The target is a nonstructural protein from Microviridae sp.

Target sequence: MQKVICSVRDITANVYSNPFTSQNVQTAMRDFAHACRDEASQLFKNPEDFQLFQLGTFDDDLGVIVGSEPKLVANATQFSLSKGE

Starting antibody Fv, with each chain numbered sequentially: VH: DVQLQESGPSLVKPSQTLSLTCSVTGDSISNSLWSWIRKFPGNRLEYMGYVFDEEFLRYNPSLKSRISITRDTSKNQYYLDLNSVTTEDTATYYCANSNFEYWGQGTLVTVSA VL: DIVLTQSPATLSVTPGNSVSLSCRASQSLRLNLHWYQQKSHESPRLLIKYANQRNSGIPSRFRGRGRGTRFRLSINSVETEDFGMYFCQQISKLPYTFGGGTKLEIK

Predicted complex (target, then binder):
């Protein structure tokens, strides 16, 4: 099965998190969106600093990683709640 | 290689619902957020909102009671519905992806009796 | 809503000269600002993302600078194809908002 490899970028620190796999981009985006609404997370506290990127794919049958140029998937500000929402 | 194209009527009467379709090729719409933006006469741009899915979608508060953005993943399309239009809704309507790298050509919608 | 004020409204320039366009925000955006070019009868073209990153395929004569509340777009050695409208957009807080634009025209 081919999975996606993702990372969360801190724009201000210019650093990517340890990469993680997800079943597909849609699942990675949904998990990221929920994290942006978790009051304990840095994504909730400082959404202007964080982006979700796809870095490549992982085939778990073959054990093969294929990297790509980082592709911006979503910004944390897109999922943050405005005051009064 | 991602392409977006708006389609729908170019003329809508006041009080009716403006309905537009954005057709996407070159990627699945499940892989991004999809936005609607409009440009009024006089070069004023307005962000209308986005859809990701039924849980994650956001509308400009100025349009909140009138706007709906939906998607159909089987057709790889997403939609704008704007209710109760007036002549002040006359604009060129654009669809765009989440990071605004890809835009449709735009479609001019005129609201007139 | 975050207000973006672009200046000047119109900028006349002879091809070959350099120009700088200003975008000022009503509150800090950090780096969350995009720049667009729009020519007549075309859709917006993303030039600069996140204040200072050129989008793919954008010529190096376009350069973005700034952070916080003050941003600039520079065009070195303006070419005839550069004439048109330029917009800034904040992507710091929903709803995203745009500036009123700067028209770049031939002198």
């Amino acid at each position: 099965m081919q999975k996606v490899i993702c990372s969360v970028r801190d724009i201000t620190a210019n650093v990517y998190s340890n990469p993680f796999t997800s079943q597909n981009v849609q699942t990675a985006m949904r998990d990221f969106a929920h994290a942006c609404r978790d009051e304990a997370s840095q994504l909730f506290k400082n959404p202007e600093d964080f982006q979700l990127f796809q870095l490549g794919t992982f085939d778990d049958d073959l054990g093969v990683i294929v990297g790509s140029e980082p592709k911006l998937v979503a910004n944390a500000t897109q999922f943050s709640l405005s005051k009064g929402e | 290689d991602v392409q977006l194209q708006e389609s729908g009527p170019s003329l809508v009467k006041p009080s009716q619902t403006l309905s537009l379709t954005c057709s996407v090729t070159g990627d699945s719409i499940s892989n991004s957020l999809w936005s609607w933006i409009r440009k009024f006469p006089g070069n004023r741009l307005e962000y209308m909102g986005y859809v990701f899915d039924e849980e994650f979608l956001r509308y400009n508060p100025s349009l909140k009671s009138r706007i709906s953005i939906t998607r159909d993943t089987s057709k790889n399309q997403y939609y704008l519905d704007l209710n109760s239009v007036t002549t002040e809704d006359t604009a060129t309507y654009y669809c765009a992806n989440s990071n605004f790298e890809y835009w449709g050509q735009g479609t001019l919608v005129t609201v007139s009796a | 809503d975050i207000v973006l004020t672009q200046s000047p409204a119109t900028l006349s320039v002879t091809p070959g000269n350099s120009v700088s366009l200003s975008c000022r925000a009503s509150q800090s955006l950090r780096l969350n600002l995009h720049w667009y070019q729009q020519k007549s009868h075309e859709s917006p073209r993303l030039l600069i993302k996140y204040a200072n990153q050129r989008n793919s395929g954008i010529p190096s004569r376009f350069r973005g600078r700034g952070r916080g509340t003050r941003f600039r777009l520079s065009i070195n050695s303006v070419e005839t194809e550069d004439f048109g409208m330029y917009f800034c957009q904040q992507i710091s807080k929903l709803p995203y908002t745009f500036g009123g634009g700067t028209k770049l025209e031939i002198k």

All structures and changes in binding described here are computational predictions, not measurements.

The first candidate, heavy E55Y, behaves in the model as a weaker binder than the starting design, which serves as the initial template. This CDR-H2 glutamate only grazes target H34 and R37, and the tyrosine finds no stable contact. An acidic residue may suit this basic patch even without close packing.

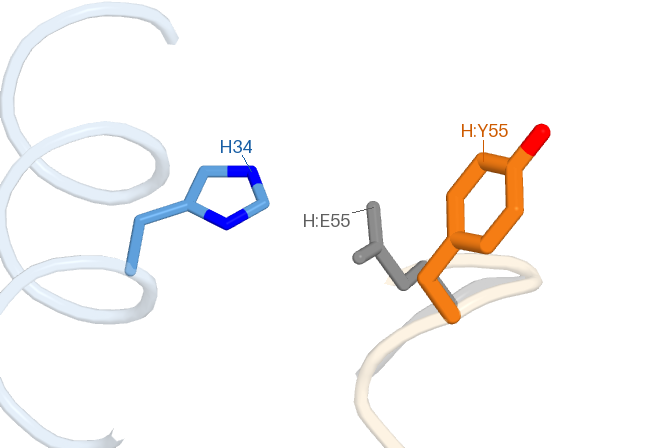
Heavy E55Y near target H34, with the old side chain in gray, the new one in orange and the target in blue. Each close-up shows one of several predicted models, with close polar atoms joined by dashes; the description keeps to bonds found in a majority of the models.

With heavy S98K in place, the target is predicted to be engaged less well than by the template. Either residue at this CDR-H3 position hydrogen-bonds through its backbone to target Q78. Lysine adds packing against target V73, while heavy N31 loses target V25, so accommodating a long, charged side chain may disturb the fit elsewhere.

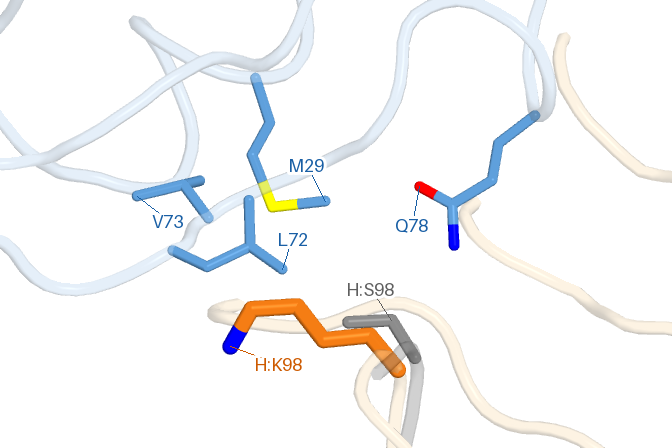
Heavy S98K with target M29, L72, V73 and Q78.

Following light N32Y, computed affinity increases relative to the template. The CDR-L1 tyrosine preserves the hydrogen bond to the backbone of target E48 and adds packing against target E48 and N75. Light R30 also gains a hydrogen bond to target T12, although heavy Y50 stops packing against target Q78 and light Y50 loses its bond to target Q51. The ring probably helps by covering more surface without giving up the polar contact. This candidate becomes the template.

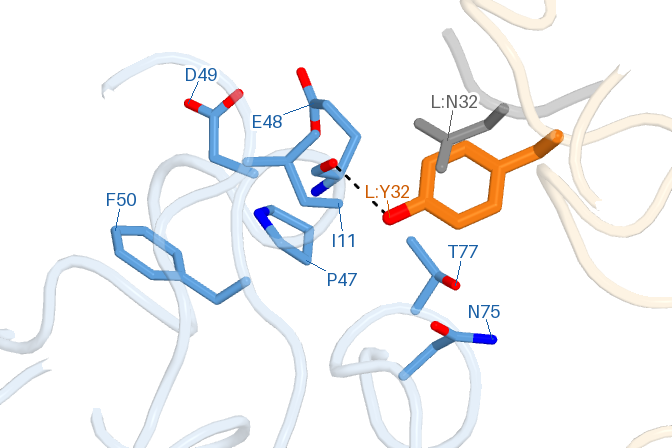
Light N32Y with target P47, E48, D49 and N75 among its neighbors.

For heavy R58G with light I91Y, the prediction is much poorer binding. In CDR-H2, the arginine lies near the like charge of target R37, but it bonds to the backbone of target S80 and forms a salt bridge with target E85. Glycine supplies neither interaction. In CDR-L3, the tyrosine turns a marginal contact with target T77 into a backbone hydrogen bond, while light Y32 loses target N75, light Y50 loses target L72 and heavy E55 loses a bond to target H34. Either replacement could account for the decline.

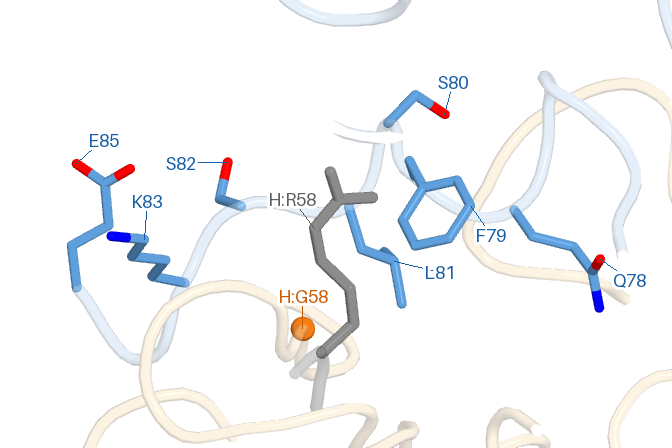
Heavy R58G with target Q78 through K83 and E85.

With heavy L33D applied, binding is expected to be maintained. The CDR-H1 leucine rests against target M29, Q78 and F79. Aspartate retains the M29 contact and hydrogen-bonds to Q78, which may offset the lost hydrophobic packing. The template keeps its leucine.

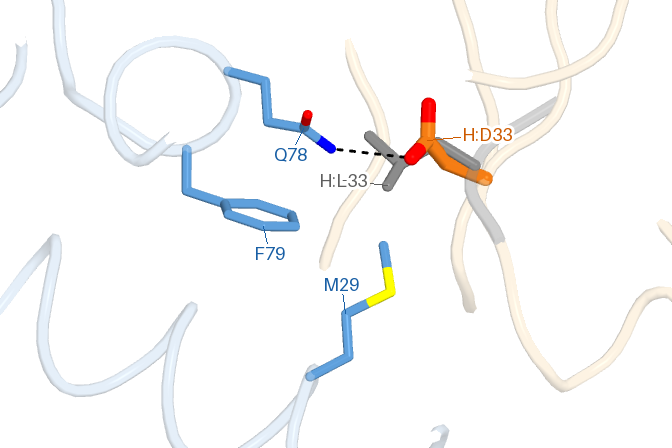
Heavy L33D with target M29, Q78 and F79.

The candidate combining heavy F52Y and light I91A appears, in the model, to bind far less strongly than the template. The CDR-H2 phenylalanine lies against Q26, M29 and R30 of a target helix. Tyrosine bonds to the Q26 backbone but packs only against M29, suggesting that its hydroxyl shifts the ring. Alanine at light 91, like isoleucine, scarcely reaches target T77, and light Y32 again loses target N75. The effects of the two replacements cannot be separated.

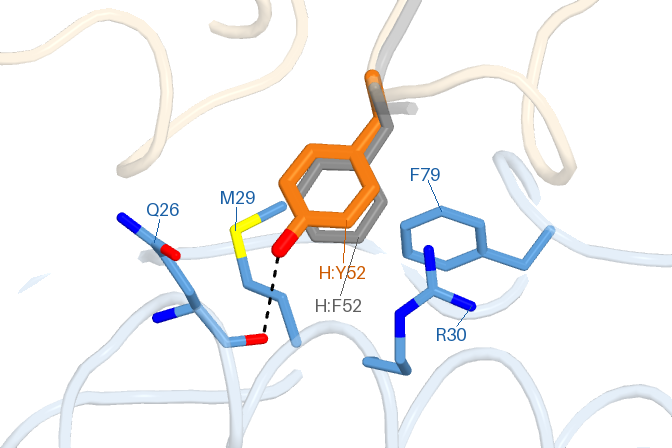
Heavy F52Y with target Q26, M29, R30 and F79.

Candidate light R30K is modelled as equivalent to the template and is not adopted. The CDR-L1 lysine keeps the packing against target E48 and the salt bridge to target D49, but gives up the arginine's bond to target T12 and its salt bridge to E48. A positive charge beside D49 may be most of what this position needs.

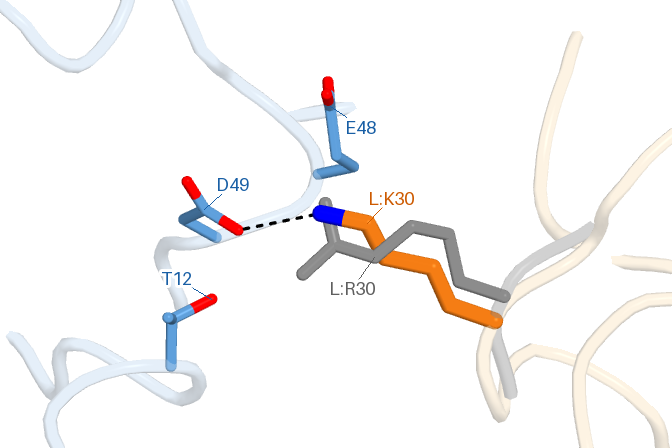
Light R30K with target T12, E48 and D49.

With light K93N and Y96F in place, predicted engagement of the target is worse than with the template. Within CDR-L3, position 93 loses a faint contact with target S82, while phenylalanine at 96 packs against target Q78, which the tyrosine only brushed. Heavy F52 and S98 also gain contacts, so the contact changes do not explain the result.

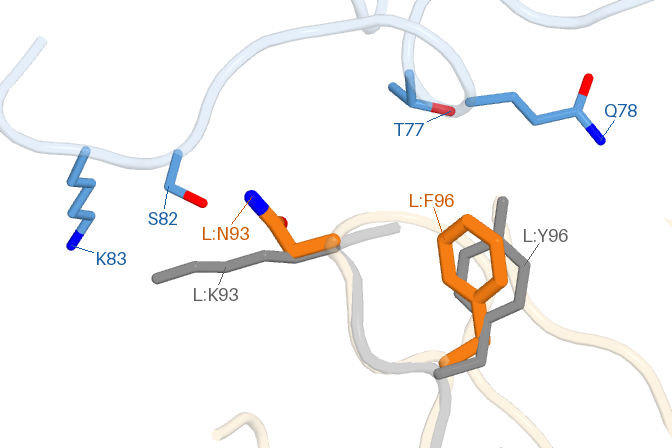
Light Y96F and K93N with target T77, Q78, S82 and K83.

After heavy E55W and R58D, computed affinity decreases relative to the template. Tryptophan exchanges the glutamate's hydrogen bond and packing at target H34 for a backbone bond to target R37. Aspartate engages target S82 in place of S80 and E85, and heavy L33 loses target Q78. The new contacts apparently fail to compensate, though neither replacement is tested alone.

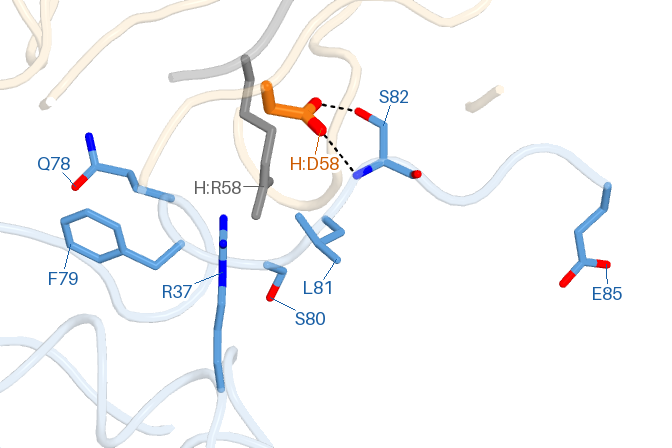
Heavy R58D with target R37, S80, S82 and E85 among its neighbors.

The predicted result of heavy L33W is poorer binding. Tryptophan packs against target M29 and Q78 but no longer against F79, and heavy S30 loses target Q26. Because the tolerated aspartate also loses both contacts, the bulk of the indole ring is a likelier cause than these losses alone.

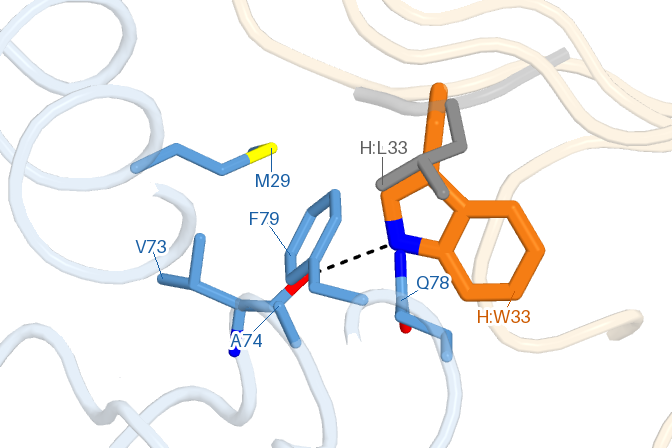
Heavy L33W with target M29, V73, A74, Q78 and F79.

With heavy S32K applied, binding is expected to be greatly reduced. The CDR-H1 serine makes only glancing contact with target M29, and the lysine cannot be placed reliably. There may be too little room for a long, charged side chain, but the structural cause is uncertain.

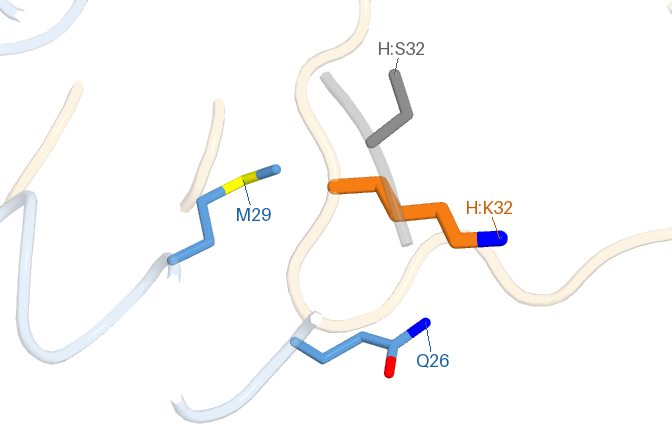
Heavy S32K with target Q26 and M29.

The model suggests that the light Y32R candidate binds less strongly than the template. Arginine keeps both the backbone bond and the packing at target E48, but not the contact with target N75. Asparagine lacks that contact too, which supports the inference that tyrosine is favored because it spans both target residues.

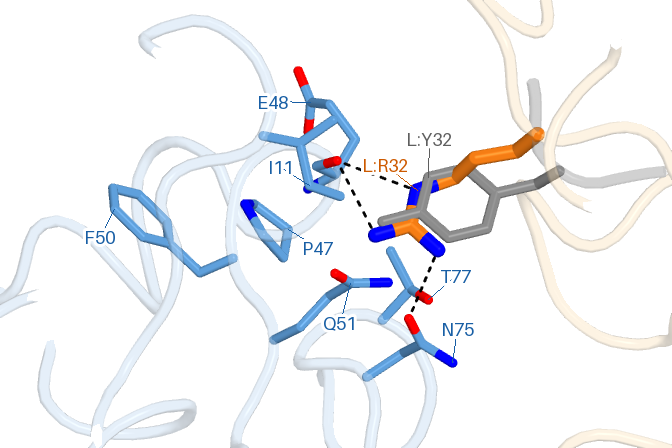
Light Y32R with target E48, Q51 and N75 among its neighbors.

The candidate carrying heavy S30T and N99L behaves computationally as an improved binder. Threonine in CDR-H1 packs against target Q26 just as serine does. In CDR-H3, the template's asparagine has no persistent partner, whereas leucine settles against L72 and V73 on a target strand. Heavy E55 also gains a salt bridge to target R30, and heavy S98 a backbone bond to target Q78. The new hydrophobic packing is a plausible contributor, but neither replacement is isolated. Both enter the template.

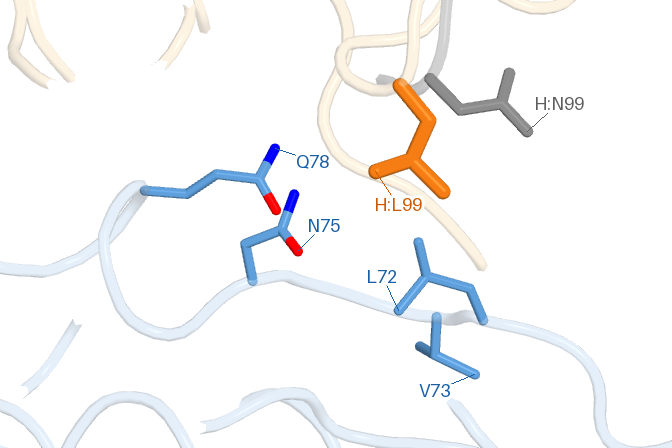
Heavy N99L with target L72, V73, N75 and Q78.

With heavy S98G and light I91L in place, the target is predicted to be engaged about as well as by the new template. Glycine preserves the bond to target Q78, which requires only the backbone, and leucine remains as peripheral to target T77 as isoleucine. Neither replacement is retained.

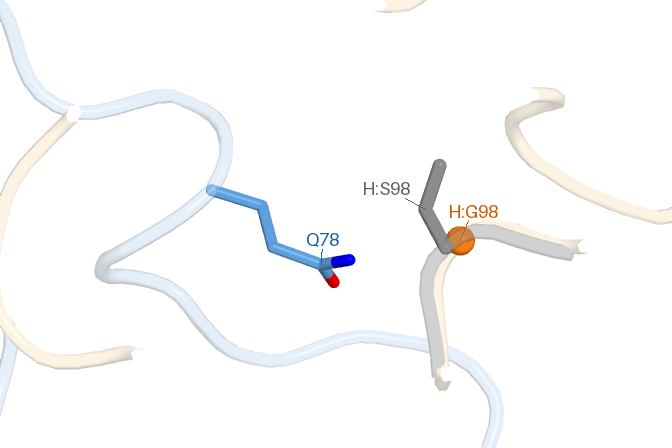
Heavy S98G with target Q78.

Following heavy S98G and light R30K, computed affinity stays near that of the template. The backbone bond to target Q78, the packing against target E48 and the salt bridge to target D49 all persist. Light 30 loses its bond to target T12 and heavy E55 its salt bridge to target R30, at little apparent net cost. The template is unchanged.

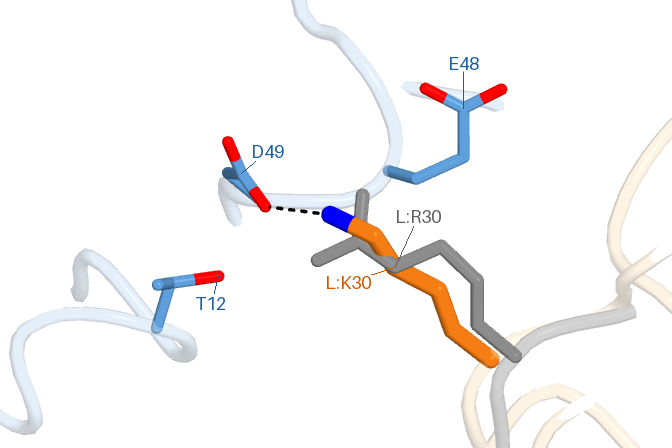
Light R30K beside target T12, E48 and D49.

The best design carries light N32Y, heavy S30T and heavy N99L. It is predicted to bind far better than the starting design, and its interface is modelled with confidence.

Final sequence: VH: DVQLQESGPSLVKPSQTLSLTCSVTGDSITNSLWSWIRKFPGNRLEYMGYVFDEEFLRYNPSLKSRISITRDTSKNQYYLDLNSVTTEDTATYYCANSLFEYWGQGTLVTVSA VL: DIVLTQSPATLSVTPGNSVSLSCRASQSLRLYLHWYQQKSHESPRLLIKYANQRNSGIPSRFRGRGRGTRFRLSINSVETEDFGMYFCQQISKLPYTFGGGTKLEIK

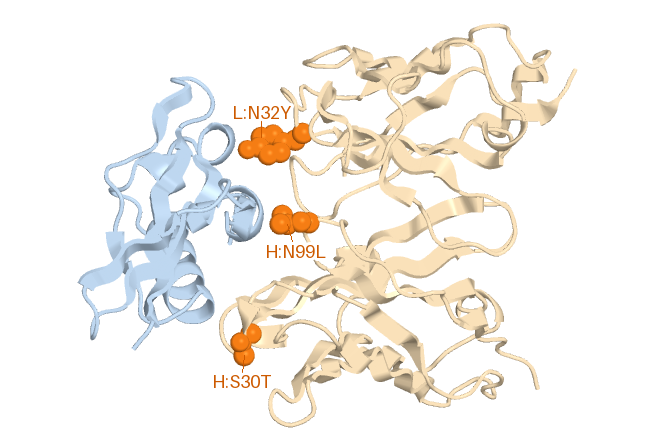
The final complex, with the target in pale blue, the binder in pale orange and the side chains that differ from the start as orange spheres.

The predictions favor a binder that extends its packing while preserving its polar contacts. Light 32 does best with a tyrosine that bonds to the target E48 backbone and reaches target N75, which light Y50 also contacts. Leucine at heavy 99, covering target L72 and V73, is favored together with threonine at heavy 30. Along the target helix from V25 to R37, the best design keeps the aromatic rings of heavy F52 and F56 and sets acidic heavy D53 and E55 against target R30. Heavy R58 reaches target S80 and E85, and either arginine or lysine serves at light 30 opposite target D49. Heavy 33 accepts leucine or aspartate, and a small residue suffices at heavy 98.

The predictions disfavor lysine at heavy 32 or 98, tryptophan at heavy 33, tyrosine at heavy 55 and arginine at light 32. Replacing heavy F52 or R58, placing tryptophan at heavy 55, markedly changing the size of light I91, and light K93N with Y96F also warrant caution, although that evidence comes only from paired replacements.